# A minibinder against a chromosome segregation ATPase

Our target was a chromosome segregation ATPase from Pseudomonas aeruginosa, possibly just one domain of it. The binding site lay along its helices, where hydrophobic side chains ran between charged and polar ones.

The target sequence: MRLQVKQLQEKLGSQERQQADVSNQFGGQGKRLDQLASDLKAQQESAAQLVAQLDGKLQTLAAEQEKLKALQVELGKTNEQLKALGGDVAALKKQGNPSQTIKGIQDDLLVLRSQLDNRPAQGGNTAEFDAFRTQVMRNINTLQAQVQNLQQQLNTR

The starting minibinder, 81 residues long: MSERELLERIESLIGRSFGLIQEAIRERNIERIRRLIKLFPILVREAILLFAGEPGAEERAERIIEEAREILEEIVEESRS

The predicted pose of the binder on its target:
Amino acid sequence: MRLQVKQLQEKLGSQERQQADVSNQFGGQGKRLDQLASDLKAQQESAAQLVAQLDGKLQTLAAEQEKLKALQVELGKTNEQLKALGGDVAALKKQGNPSQTIKGIQDDLLVLRSQLDNRPAQGGNTAEFDAFRTQVMRNINTLQAQVQNLQQQLNTR
Amino acid sequence: MSERELLERIESLIGRSFGLIQEAIRERNIERIRRLIKLFPILVREAILLFAGEPGAEERAERIIEEAREILEEIVEESRS
Repeated sequence: MRLQVKQLQEKLGSQERQQADVSNQFGGQGKRLDQLASDLKAQQESAAQLVAQLDGKLQTLAAEQEKLKALQVELGKTNEQLKALGGDVAALKKQGNPSQTIKGIQDDLLVLRSQLDNRPAQGGNTAEFDAFRTQVMRNINTLQAQVQNLQQQLNTR
Repeated sequence: MSERELLERIESLIGRSFGLIQEAIRERNIERIRRLIKLFPILVREAILLFAGEPGAEERAERIIEEAREILEEIVEESRS
């Protein structure tokens, strides 16, 4: 009886120590899981910041490409207009039909008006550009009215 | 030459061209109106490109300013005959 009770007490003590060790391992695994979850959240936040950065750079590149395309178109138009102006200077010694010339002037003013209407303000001087656009549009409107009046005067003569 | 100075010179040339066009209209000089009207959009376009900060616009504007000045002076000389 006494020997069997002592052996059972020793087994119970050993099982209690084994259960404590298993409980400590679960606590340690719980801390590891918490650390992994925190690391995953930090990695997800870092990835989200990188995606936002890349999206911003993509938008900048797209805007730069549109600027380059617009510049190429404007360079082509400016070069053609300079060649036409040089040719007009050489050819203006010969007078053309006044009514046809006035109609051409009206068409040129309409094209310029359309170009100003369709161009959004860009750059850091938006208010200054808007003032410039407004003034040029007023000038175009004035010229269109005066040229139309001139055309009517020629038609009644 | 700075972007600001170039813009000021182009805007001055635009104003001068506008004034000369109005004088040509009053004189009914249709050919001078036509010449000036073709210069006007060139100056306006270059000002737009300078406002937008387009690459190469400053060098092009310097050339356009000098060529436009020469053309305007030629037109003024012709009107004094």

All the structures and binding effects here were computed, so experiments might tell a different story.

The binder met the target mainly through its first two helices. Each variant made one swap in the working design, meaning the best design up to that point.

## The first helix and a loop

We begin with E11A, in the binder's first helix, where the glutamate had rested against the target's F132. For this variant, the predicted strength of binding shrank. Alanine kept no steady contact, the binder shifted, and its I30, R34 and I37 lost their packing against the target's I102, I105 and L109, respectively. A side chain long enough to reach F132 probably helped seat the binder.

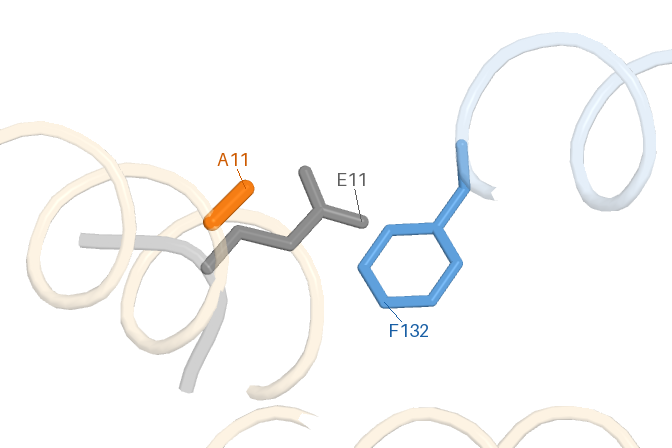
E11A beside the target's F132, with the old side chain gray, the new one orange and target residues blue. Each close-up shows one of several predicted models, with close polar atoms joined by dashes; the description keeps to bonds found in a majority of the models.

E54Q removed a charge from a binder loop that had only grazed the target's L71. Against the working design, the prediction came out about equivalent. Glutamine settled against the target's L68 and the binder's R45 reached target L75, while binder I48 left target L116. Those changes may have cancelled out.

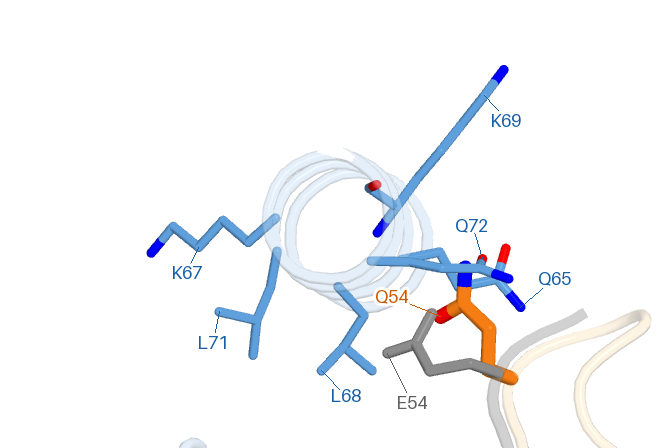
E54Q with target residues including L68 and L71.

## The near end of the second helix

K38Y replaced a lysine that had formed salt bridges with the target's D88 and D108. The binder carrying it was predicted to roughly match the working design. The pose moved, and tyrosine lay against the target's L85, so nonpolar packing may have made up for the lost charge pairs.

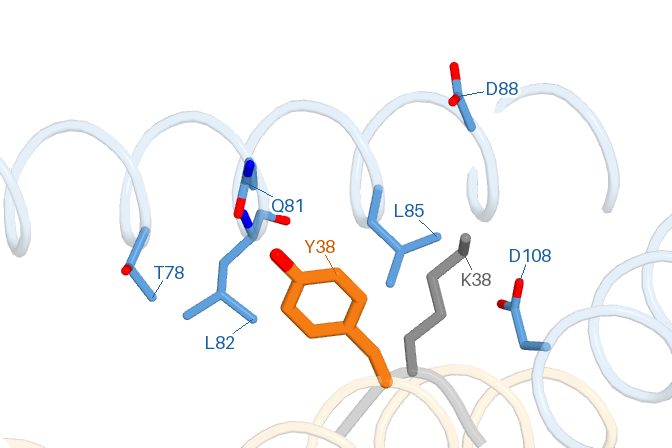
K38Y with target residues including L85, D88 and D108.

One turn earlier came R34Q. The arginine had stretched along the target's T101, G104 and I105, with a hydrogen bond to the G104 backbone and a salt bridge to D108. Modelled binding strength held about steady. Glutamine touched the target's V89 and I105, and the binder's K38 picked up target L82. The arginine's polar contacts therefore looked replaceable.

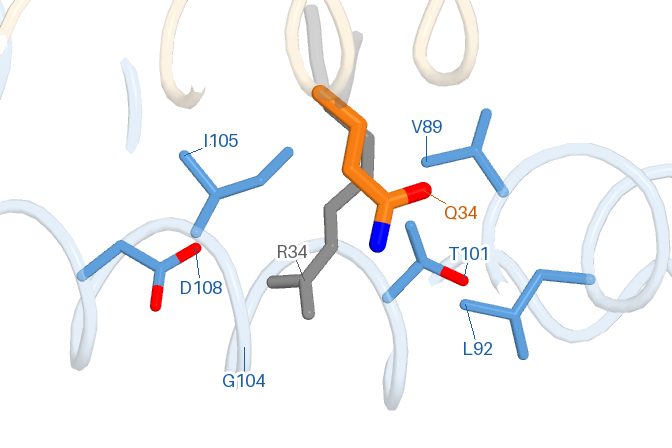
R34Q with target residues including V89, G104, I105 and D108.

I30V trimmed one carbon from a side chain nestled among the target's P98, T101, I102 and L150. Set beside the working design, it was computed to be about equal. Valine gave up L150 but kept the others, which suggested that a smaller branched hydrophobe was enough here.

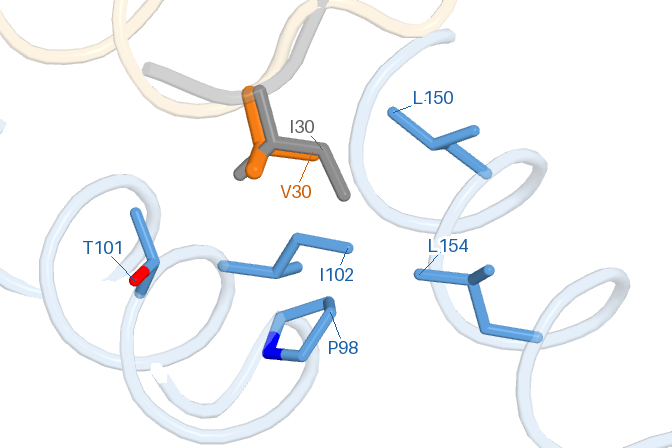
I30V among the target's P98, T101, I102, L150 and L154.

## The connecting loop and the helices on either side

R28P changed the loop between the binder's first two helices. The arginine had leaned on the target's L150 and hydrogen-bonded to Q153, though it also sat near the target's like-charged R157. The proline-bearing binder underperformed the working design in predicted binding. Proline held no lasting contact, the pose changed, and the binder's K38 lost its salt bridge to target D108. Both the missing arginine contacts and proline's restricted backbone could have contributed.

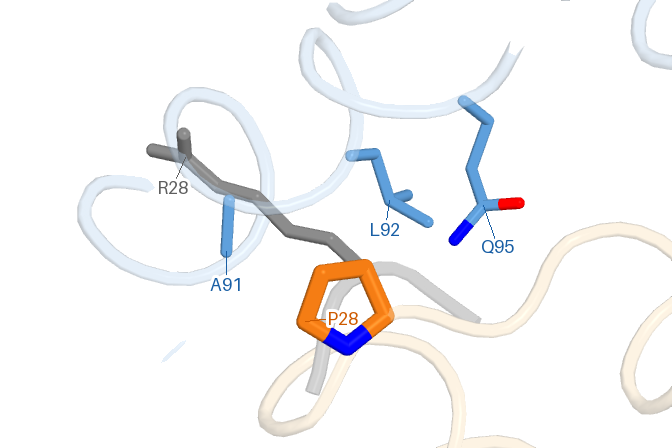
R28P near the target's A91, L92 and Q95, with the old binder overlaid on the new pose.

Back in the first helix, F18Q put an amide in place of a ring that had covered the target's N139, T142 and L143. Predicted binding weakened. Glutamine hydrogen-bonded to N139 and still touched L143, but not T142. Elsewhere, binder F40 gained target L143, and binder I48 lost target L116. The hydrogen bond apparently could not repay the loss of a broad nonpolar surface.

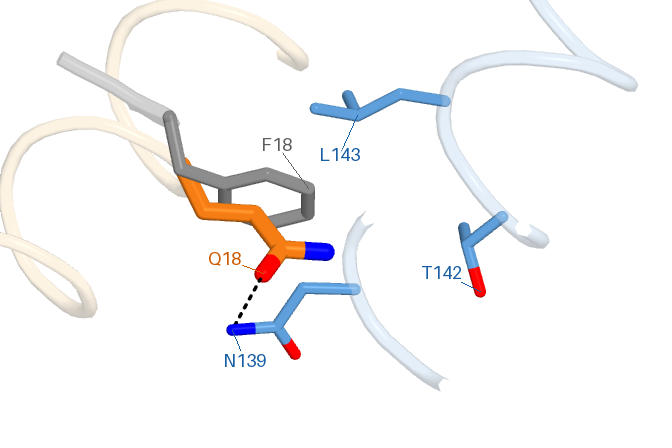
F18Q beside the target's N139, T142 and L143.

R45L, in the second helix, removed an arginine that had made a salt bridge to the target's E74 and hydrogen bonds to its Q81 and Q115. The computed comparison with the working design was about even. Leucine found no regular partner, while binder A52 gained target Q122 and binder R34 slipped off target I105. For all its contacts, the arginine seemed to bring little net benefit.

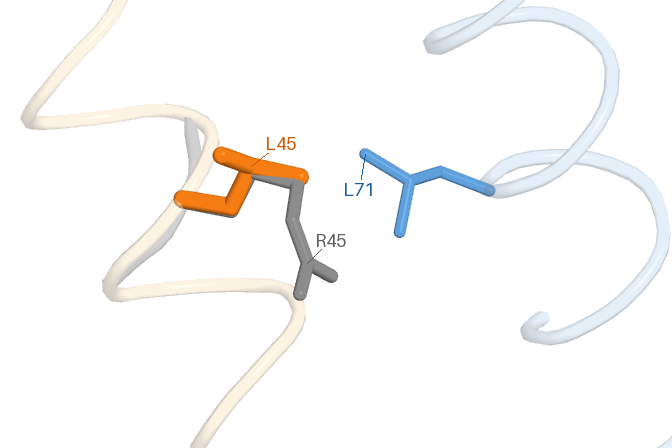
R45L with the target's L71, the old binder overlaid on the new pose.

Q22F placed an aromatic ring in the first helix, where glutamine had just brushed the target's T142, L143 and Q146. This binder was predicted to bind less well than the working design. The ring did pack against those same residues, but the binder's I48 came away from target L116. The local contacts did not explain the decline, although the extra bulk may have disturbed the fit farther along.

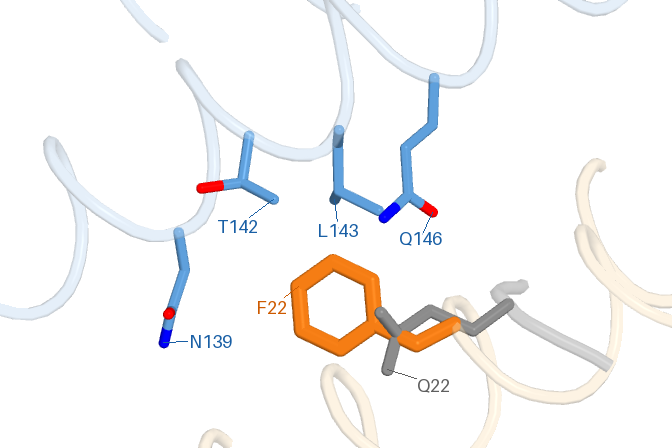
Q22F beside the target's N139, T142, L143 and Q146.

## Along the second helix

E31Q neutralized a glutamate that had lain against the target's L92. Here the expected strength of binding persisted. Glutamine kept that contact, and binder A52 gained target Q122, so the charge probably mattered little. The working design was still the starting sequence.

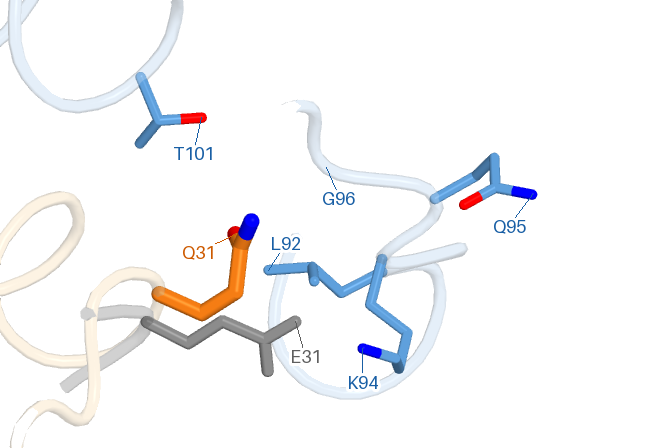
E31Q with target residues including L92, K94 and Q95.

I33E introduced a charge where isoleucine had met the target's I105. Against the working design, the prediction was far worse. The variant could not be placed on the target with confidence, so its contacts remained unknown. A plausible cause was the cost of stripping water from a carboxylate in hydrophobic surroundings.

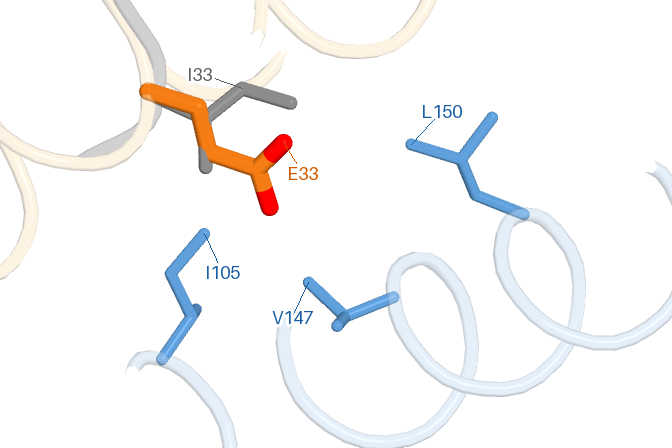
I33E near the target's I105, V147 and L150, with the variant overlaid on the earlier design's pose.

R45N returned to the arginine that had engaged the target's E74, Q81 and Q115. The binder carrying asparagine outperformed the working design in predicted binding, and took its place. The new side chain only skimmed Q115, so contacts did not account for the gain. Nor did removal of the arginine alone, since leucine had changed little. Perhaps a short polar residue was easier to accommodate here than a long charged or greasy one.

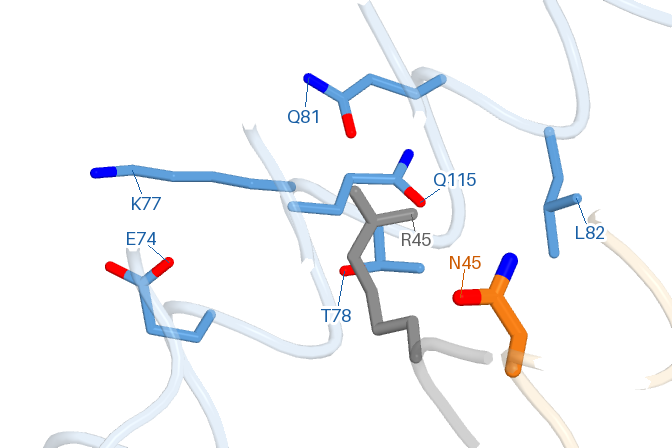
R45N with target residues including E74, Q81 and Q115.

On that background, L49D replaced a leucine that had scarcely reached the target's L75. The predicted strength of binding grew, and the swap was kept alongside R45N. Aspartate formed a salt bridge with the target's R119, and the binder's R35, I48 and R60 gained packing against the target's V89, F129 and L75, respectively. Turning an underused hydrophobe into a charge partner was the likely benefit.

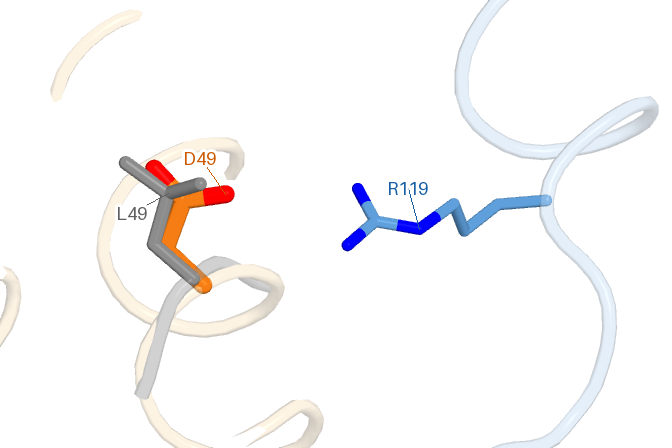
L49D with the target's R119, the old binder overlaid on the new pose.

P41A exchanged a proline within the second helix, where it had pressed on the target's L112. Compared with the working design, it was computed to bind better, and it too was carried forward. Alanine still met L112, and binder R60 lost target L75, so no added contact explained the result. The reason may have lain in the backbone, since alanine can donate the helical hydrogen bond that proline cannot.

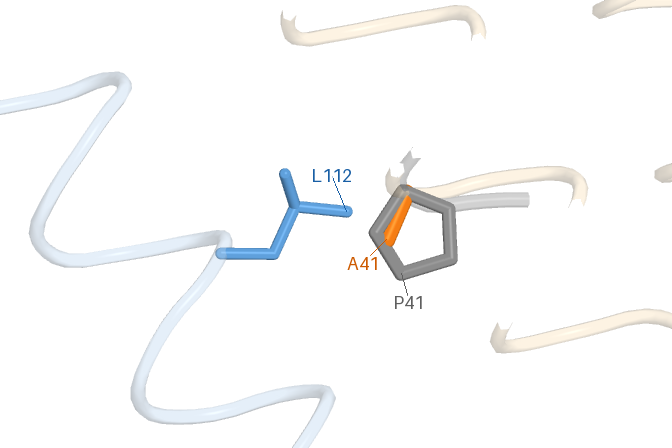
P41A beside the target's L112.

## Around the target's F132

E11K reversed the charge of the first-helix glutamate that had rested on the target's F132. The binder carrying lysine about matched the working design in modelled binding, and the swap was not kept. Lysine retained F132 and formed a salt bridge with target E128, but the binder's E8 now sat near that same negative charge, possibly offsetting the benefit. Binder E59 and R60 also gained target L75. Taken with the earlier alanine result, this suggested that reach mattered more than charge at this position.

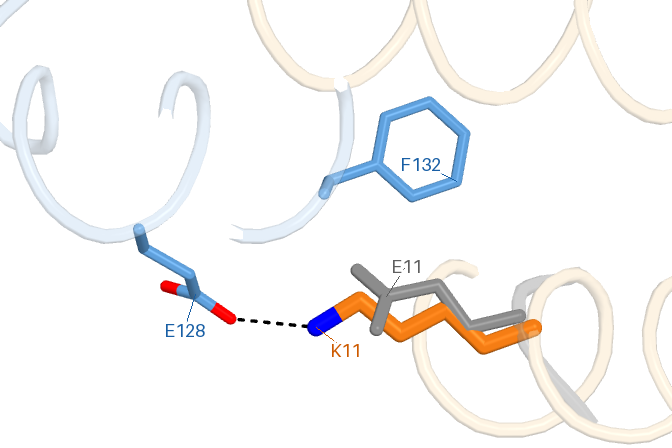
E11K beside the target's E128 and F132.

F51L reduced a ring at the far end of the second helix that had contacted the target's E128, F129 and F132. Predicted binding stayed about level, leaving the working design unchanged. Leucine kept the same partners. Meanwhile, binder I48 gained target F132, binder I37 lost target I105, and binder E11 came near the like-charged target E128. Hydrophobic bulk seemed sufficient here, even without an aromatic ring.

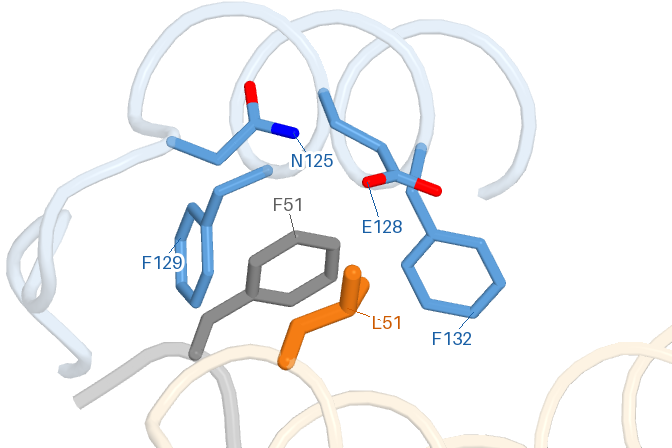
F51L among the target's N125, E128, F129 and F132.

## The interface as a whole

The best design combined P41A/R45N/L49D and was predicted to bind far better than the start.

Its sequence: MSERELLERIESLIGRSFGLIQEAIRERNIERIRRLIKLFAILVNEAIDLFAGEPGAEERAERIIEEAREILEEIVEESRS

Its interface was modelled with confidence. There, the binder's N45 hydrogen-bonded to the target's Q115, and the binder's D49 and E54 both formed salt bridges with the target's R119.

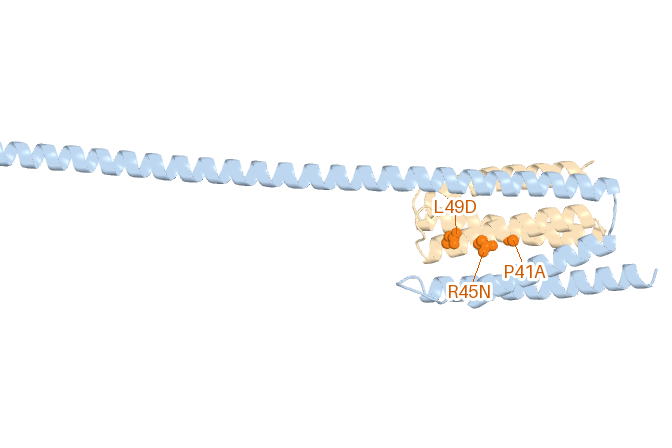
The whole final complex, with the target pale blue, the binder pale orange and the side chains of P41A/R45N/L49D as orange spheres.

So what did this target want from a binder? The predictions favored a long hydrophobic face. The binder's I30, I33 and I37 covered the target from P98 to L109, while its F40, A41, V44 and I48 followed the target's L112, L116 and V136, although several of these positions were never varied. On the binder, the swaps supported a hydrophobe at 33, a large nonpolar side chain at 18, a long one of either charge at 11, and arginine over proline at 28. Smaller hydrophobes sufficed at 30 and 51, and the charges at 31, 34 and 38 could each be given up singly.

The predicted gains all came from the binder's second helix: helix-friendly alanine at 41, short polar asparagine at 45, and an acid at 49 facing the target's R119. What the predictions argued against was an acid at binder position 33, a polar amide at 18, a bulky ring at 22, proline in the loop at 28, and a side chain at 11 too short to reach the target's F132.